# Mutating a nanobody against a DUF317 domain-containing protein

The target was a DUF317 domain-containing protein from Pseudonocardiaceae, possibly just one domain of it: MTGHSGDEAHEQVHRLIDRGWSFVGTPTQGLLLRCYDASDAVDTLEVPATGDCLAWRTHVDGTGERVTWRSRGSLDDCVRALLELPEPTEHGRSGSAPERPS

Starting nanobody, numbered sequentially along the chain: EVQLLESGGGEVQPGGSLRLSCAASGFTFIAPLMHWYRQAPGKQREWVSTINIVGSALYAESVKGRFTISRDNAKNTLYLQMSSLRAEDTAVYYCARLHPGEGFQYVWGQGTLVTVKP

The predicted pose of the binder on its target:
Amino acid sequence: MTGHSGDEAHEQVHRLIDRGWSFVGTPTQGLLLRCYDASDAVDTLEVPATGDCLAWRTHVDGTGERVTWRSRGSLDDCVRALLELPEPTEHGRSGSAPERPS
Amino acid sequence: EVQLLESGGGEVQPGGSLRLSCAASGFTFIAPLMHWYRQAPGKQREWVSTINIVGSALYAESVKGRFTISRDNAKNTLYLQMSSLRAEDTAVYYCARLHPGEGFQYVWGQGTLVTVKP
């Protein structure tokens, strides 16, 4: 099964870049990320040469890095999921994200 | 197999400097975030610093202005330049990153000991 063409992949990546994502990678893999200074959060998308993409959100706090959301699927699925993900708000939250246990 | 390996620890006088290194190997993707943590005797492991793949960094308040995190993406190596060292910086220092392909587990190094002599 052939996946999306290079034009379709470029288009999906461009949608993220328009929203402040950076393309950063090595010669062998594509990596996209968006940093949210106010909430110390980072969204990441791994785009391998073949197979599923992997997207996730992390927060960095006094206990370290914490994964608060993840998605796996096609490039289109992951980009759609990322674009639907609410921007994180106020340290460690993503919209109505779960509260830390007391 | 994935691996992180710290080096560069040692004994140093107060006010001295050390540079720690962490070599990463076996990962398909370089990490979007890499971290330094430390664990002093009898204390819980605490976060020290984080750097993203483009070089933007965050620091724990206790080390701001004294420690500098950096990375060399071509060598998949993380660094921590420590300056103005104090007795309370004595700890085992660990590098860490997520391994998303293994259920989002953290991968930790074995650690490198930094001792700041009184």
């Amino acid at each position: 099964m052939t996946g999306h063409s290079g034009d379709e992949a470029h288009e999906q990546v461009h949608r993220l870049i328009d929203r402040g994502w950076s393309f950063v990678g090595t010669p062998t893999q594509g990596l996209l990320l968006r940093c949210y200074d106010a909430s110390d959060a980072v969204d990441t998308l791994e785009v391998p040469a073949t197979g599923d993409c992997l997207a996730w959100r992390t927060h960095v706090d006094g206990t370290g890095e914490r994964v608060t959301w993840r998605s796996r699927g096609s490039l289109d699925d992951c980009v759609r999921a990322l674009l639907e993900l609410p921007e994180p708000t106020e340290h460690g939250r993503s919209g109505s994200a779960p509260e830390r246990p007391s | 197999e994935v691996q992180l390996l710290e080096s560069g620890g040692g004994e140093v006088q107060p006010g001295g400097s050390l540079r720690l290194s962490c070599a990463a190997s076996g990962f398909t993707f370089i990490a979007p975030l890499m971290h330094w943590y430390r664990q002093a005797p009898g204390k819980q492991r605490e976060w020290v610093s984080t750097i993203n793949i483009v070089g933007s960094a965050l620091y724990a308040e206790s080390v701001k202005g004294r420690f500098t995190i950096s990375r060399d993406n071509a060598k998949n190596t993380l660094y921590l330049q420590m300056s103005s060292l104090r007795a309370e910086d004595t700890a085992v220092y660990y590098c860490a990153r997520l391994h998303p392909g293994e259920g989002f587990q953290y991968v930790w190094g074995q650690g490198t000991l930094v001792t700041v002599k009184p």

All structures and effects on binding described here were predicted by computer rather than measured.

## Design 1: F104W

F104W, in CDR3, was computed to be strongly unfavorable relative to the starting nanobody. F104 had rested against target L54, W56, V67 and R70, whereas the mutant could not be placed reliably. The larger indole may not have fitted that site.

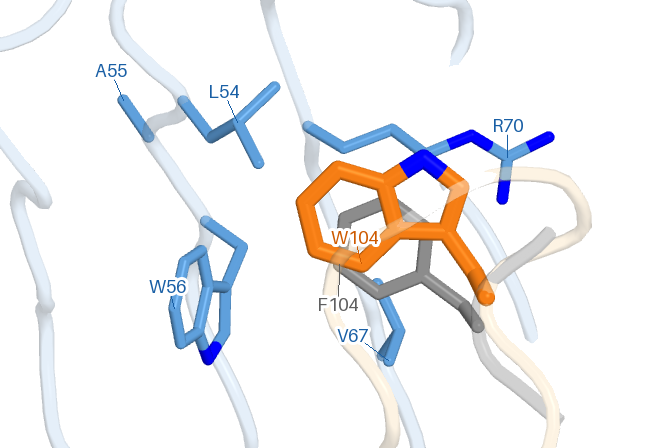
F104W near target L54, W56, V67 and R70, with the old side chain gray, the new one orange and target residues blue. Throughout, dashed lines are the polar contacts of just the one model drawn; the text follows the consensus of the predictions, so the two can differ.

## Design 2: P100G

The CDR3 mutation P100G was computed to be unfavorable. Proline had lain against target W56, while glycine only grazed target E46 and L54, and binder L98 switched from target E65 to W56. Losing the ring probably cost both nonpolar contact and loop rigidity.

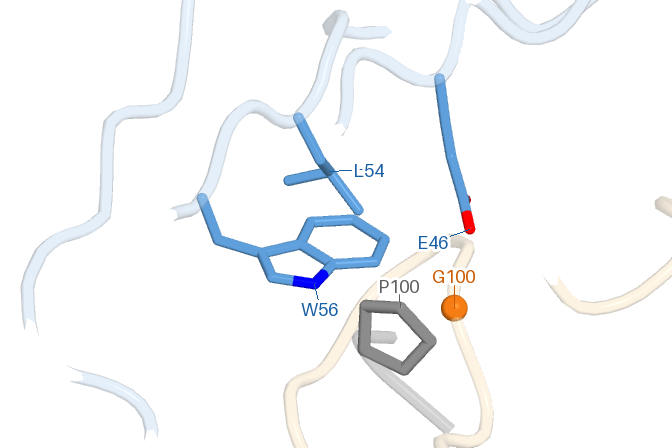
P100G beside target E46, L54 and W56.

## Design 3: P100V

P100V also came out unfavorable in the calculation. Valine kept the contact with target W56, and binder H35 reached target V60, but binder F29, W47 and L58 lost target P48, G64 and V60, respectively. This suggested that proline's shape mattered beyond its hydrophobicity.

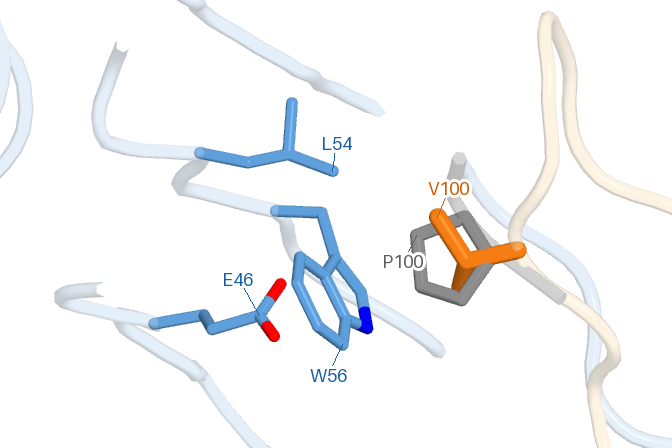
P100V with target E46, L54 and W56.

## Design 4: F29G

In CDR1, F29G had a large unfavorable computed effect. The phenyl ring had covered target Q29, E46, V47 and P48. Glycine had no side chain to fill that space, and no dependable binding mode emerged.

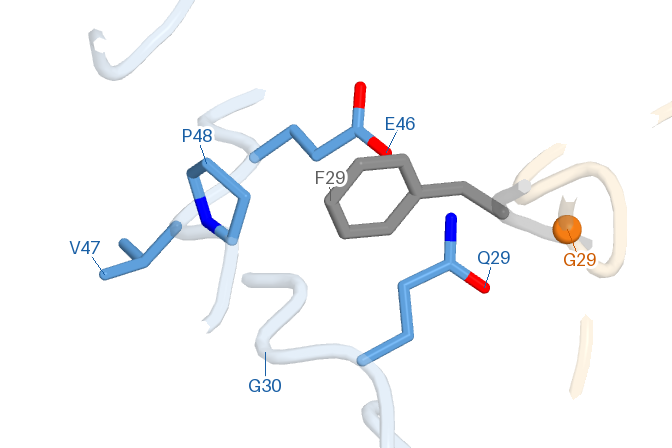
F29G near target Q29, E46, V47 and P48.

## Design 5: F104A+Y106G

The CDR3 pair F104A+Y106G was computed to be highly unfavorable. It removed both the ring beside target W56 and the tyrosine that hydrogen-bonded to target E65, leaving the nanobody's placement uncertain. Either loss could have been responsible.

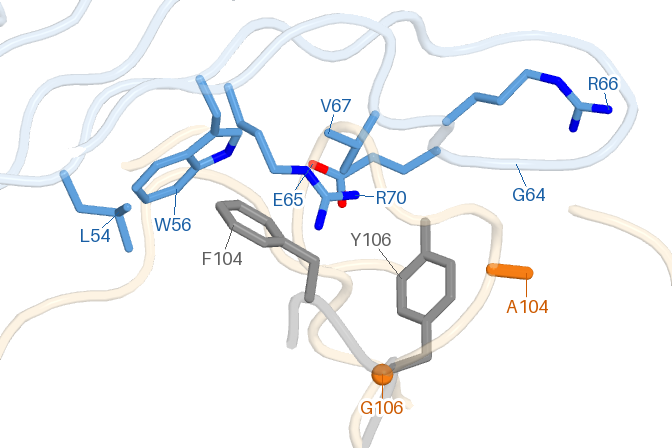
F104A+Y106G overlaid on the earlier design's pose, with target L54, W56, E65, V67 and R70.

## Design 6: L58K

L58K, in CDR2, was computed to be favorable. Leucine had touched target D40 and V60. Lysine stayed against D40 and added a salt bridge, plausibly a better match for an acidic neighbor, although binder W47 lost contact with target V60. This became the best design so far.

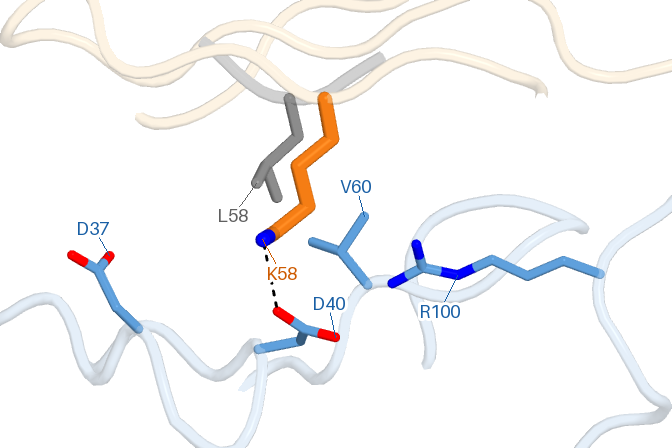
L58K beside target D37, D40 and V60.

## Design 7: I53L+Y106T

Added to L58K, I53L+Y106T was computed to be unfavorable. In CDR2, leucine preserved isoleucine's contacts with target V24 and L33. The short threonine, however, lost tyrosine's packing and backbone hydrogen bond at target E65, and binder F29 lost target G30, V47 and P48. The contacts pointed toward Y106T, but neither mutation was tested alone.

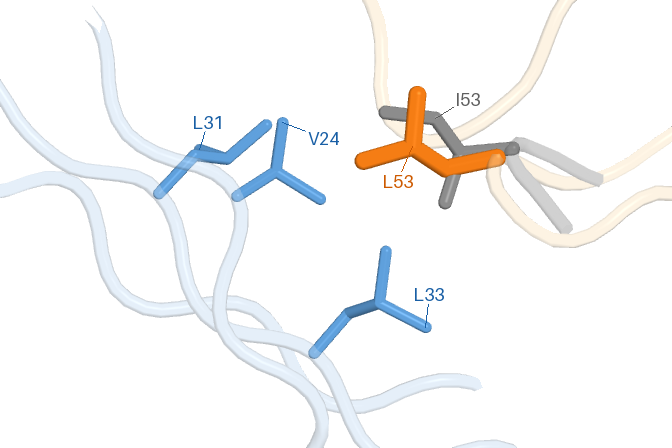
I53L with target V24, L31 and L33.

## Design 8: K58A+G101E

K58A+G101E was computed to be roughly neutral and was not kept. Alanine gave up the salt bridge to target D40, while the new CDR3 glutamate, replacing a glycine that skimmed target L54, sat near the like charge of target E46. Both looked costly, so the contacts did not explain the result.

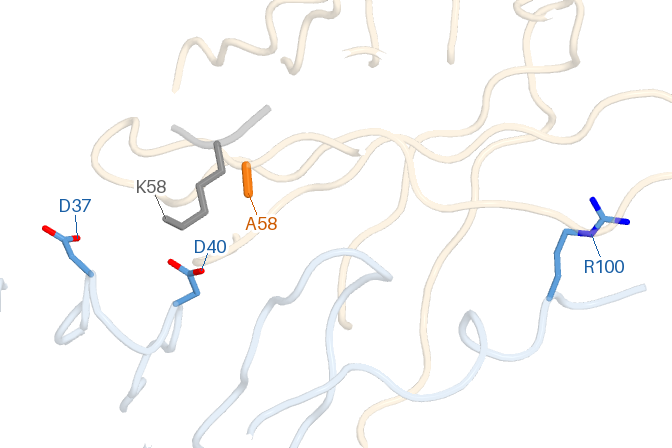
K58A near target D37 and D40.

## Design 9: L33N

The computed effect of L33N in CDR1 was favorable. Leucine had contacted target V42, V60 and E65, whereas asparagine lay against E65 and hydrogen-bonded to it. Binder P32 also gained target L33. A slightly smaller side chain may have fitted better here, helped by the new bond. The best design so far now carried L33N+L58K.

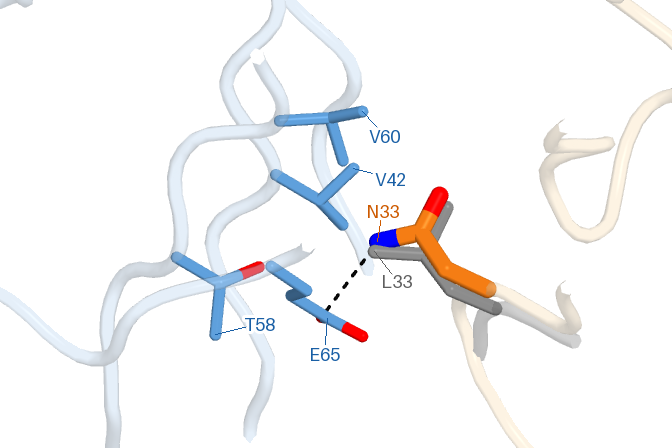
Binder L33N among target V42, T58, V60 and E65.

## Design 10: F29G+Y106L

Against that new background, F29G+Y106L was computed to be strongly unfavorable. F29 had spanned target Q29 to L31 and E46 to P48, and Y106 had bonded to the backbone of target E65. Neither replacement held a lasting contact, so two likely anchors disappeared together.

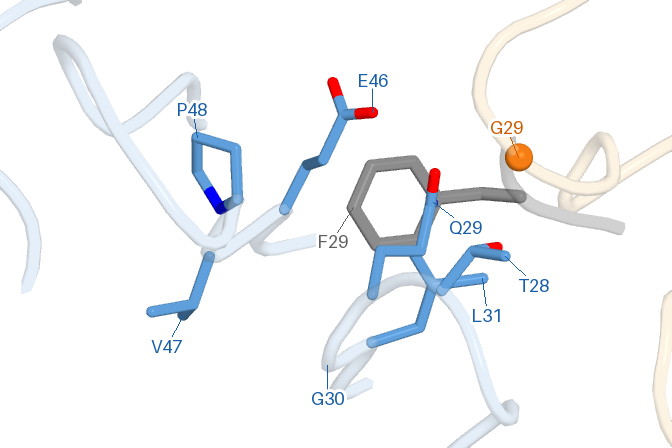
F29G with target Q29, G30, L31, E46, V47 and P48.

## Design 11: F29Y

F29Y made little computed difference and was not carried forward. Tyrosine still lay against target G30, L31 and E46, trading the remaining packing for a hydrogen bond to the backbone of target V47. Binder P32 and V54 picked up target V42 and C35, respectively. Either aromatic ring appeared to suit this site.

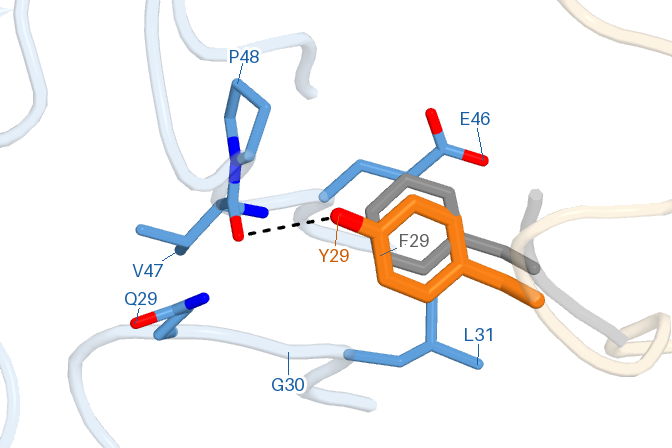
F29Y beside target G30, L31, E46 and V47.

## Design 12: P100L

An unfavorable result was computed for P100L. Proline had touched both L54 and W56 on the target, while leucine kept only W56. As with glycine and valine, the loop may have missed proline's backbone constraint.

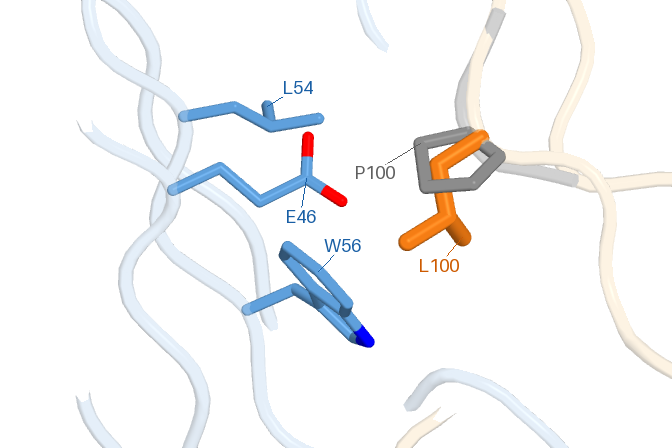
P100L near target E46, L54 and W56.

## Design 13: P32L+F104W

Together, P32L+F104W were computed to be very unfavorable. P32 in CDR1 had nestled against target L33, T44 and W56, and F104 had shared W56, but the mutant gave no trustworthy complex. F104W had already done similar damage alone, so the effect of P32L remained unknown.

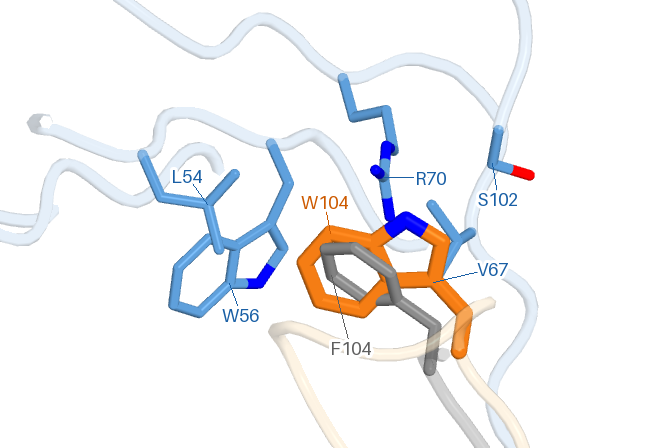
F104W with target L54, W56, V67 and R70.

## Design 14: H35M+K58F

H35M+K58F was computed to be sharply unfavorable. It replaced two polar partners of target acids with hydrophobic residues: H35 in CDR1 had hydrogen-bonded to target E65, and K58 had paired with target D40. No reliable arrangement was found. The tolerance of K58A+G101E hinted that losing histidine or adding the bulky ring mattered more than losing lysine.

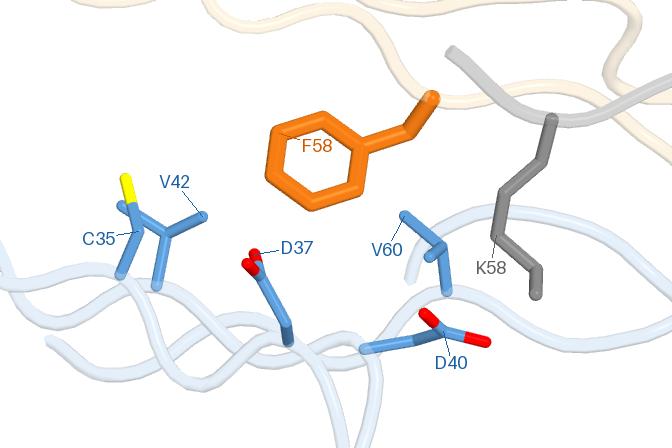
K58F near target C35, D37, D40, V42 and V60.

## Design 15: I30K

For I30K in CDR1, the computed effect was strongly unfavorable. Isoleucine had only brushed target V24 and L31, and lysine brushed L31 alone. Binder F29 lost target G30, and binder P100 lost target L54. These modest changes hardly explained so large a penalty, though a charge beside nonpolar residues may have contributed.

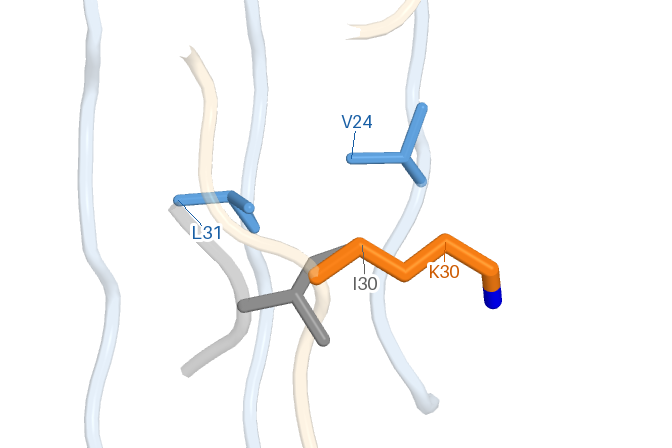
I30K beside target V24 and L31.

## Design 16: L98F

L98F in CDR3 was computed to be highly unfavorable. Phenylalanine kept leucine's contact with target E65 and added target T58 and V67, while binder W47 gained target G64. However, framework Y37 lost its hydrogen bond to the backbone of target T63. The extra bulk may have disturbed the neighboring polar contacts.

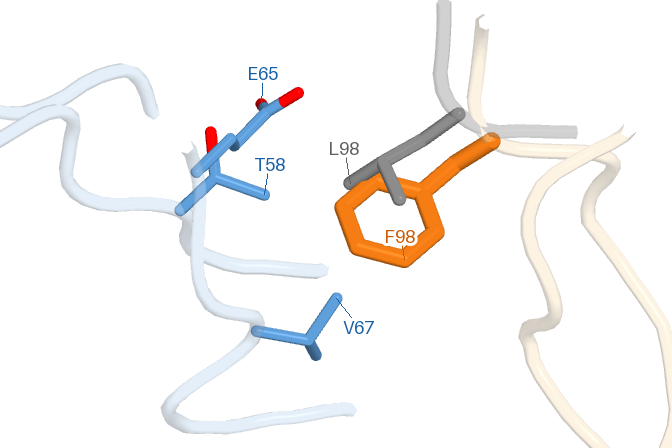
L98F with target T58, E65 and V67.

## Design 17: N33V+I53F

N33V+I53F was computed to be favorable. Valine gave up the hydrogen bond to target E65 but stayed against it and reached target V42. Phenylalanine covered target V24 and L33, where isoleucine had by then touched only L33. Binder N52 and V54 also gained target C35. Better nonpolar packing was a plausible cause, though the credit could not be divided. Both mutations joined L58K in the best design so far.

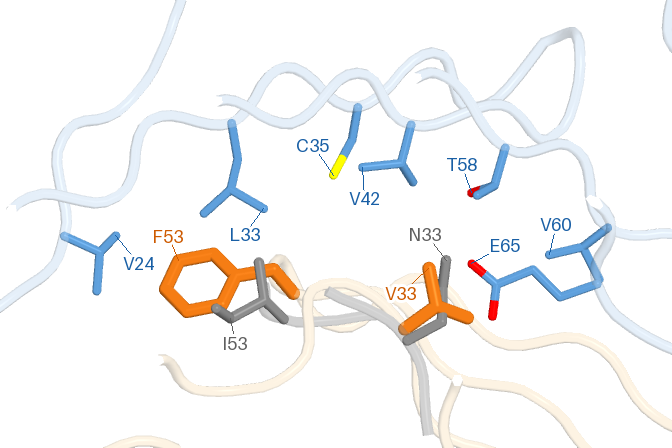
Binder N33V+I53F among target V24, L33, C35, V42 and E65.

## Design 18: F53L+Y106T

The calculation rated F53L+Y106T strongly unfavorable. Leucine retained target V24 and L33 and added L31, but threonine again lost tyrosine's hold on target E65. Binder P32 and V54 also parted from target L33 and C35, respectively. Every design that replaced Y106 had fared worse, although each included a second mutation.

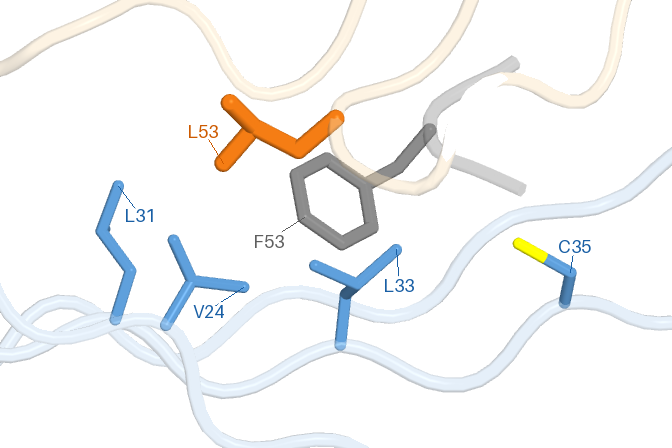
F53L near target V24, L31, L33 and C35.

## The resulting nanobody

The best design overall was design 17, which carried L33V+I53F+L58K relative to the start and was computed to be far more favorable, with a confidently predicted interface.

Final sequence: EVQLLESGGGEVQPGGSLRLSCAASGFTFIAPVMHWYRQAPGKQREWVSTINFVGSAKYAESVKGRFTISRDNAKNTLYLQMSSLRAEDTAVYYCARLHPGEGFQYVWGQGTLVTVKP

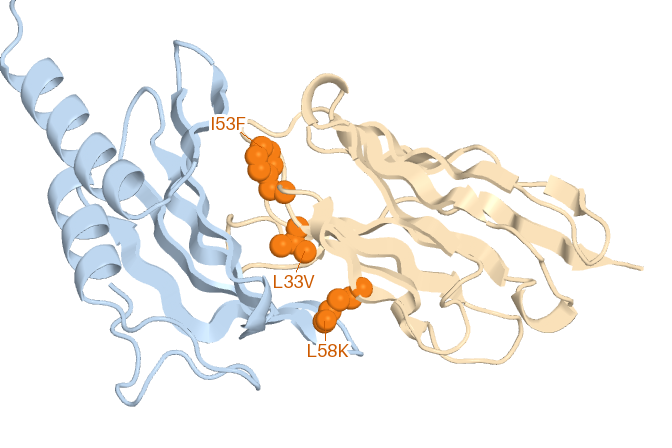
The whole final complex, with the target pale blue, the binder pale orange and the side chains of L33V+I53F+L58K as orange spheres.

## What this target wanted from a binder

The predictions favored an aromatic residue, F or Y, at binder position 29, and P100 and F104 against target L54 and W56. Around target E65, they favored keeping the binder's hydrogen-bonding H35 and Y106, with leucine at 98. Binder V33 and F53 were favored as a pair, facing target V42 and target V24 and L33, respectively. Lysine at binder position 58 suited target D40 better than leucine did, though its salt bridge did not appear essential.

The predictions argued against removing the ring at binder position 29, replacing P100, enlarging L98 or F104, and placing lysine at 30. Extra contacts alone did not ensure better predicted binding.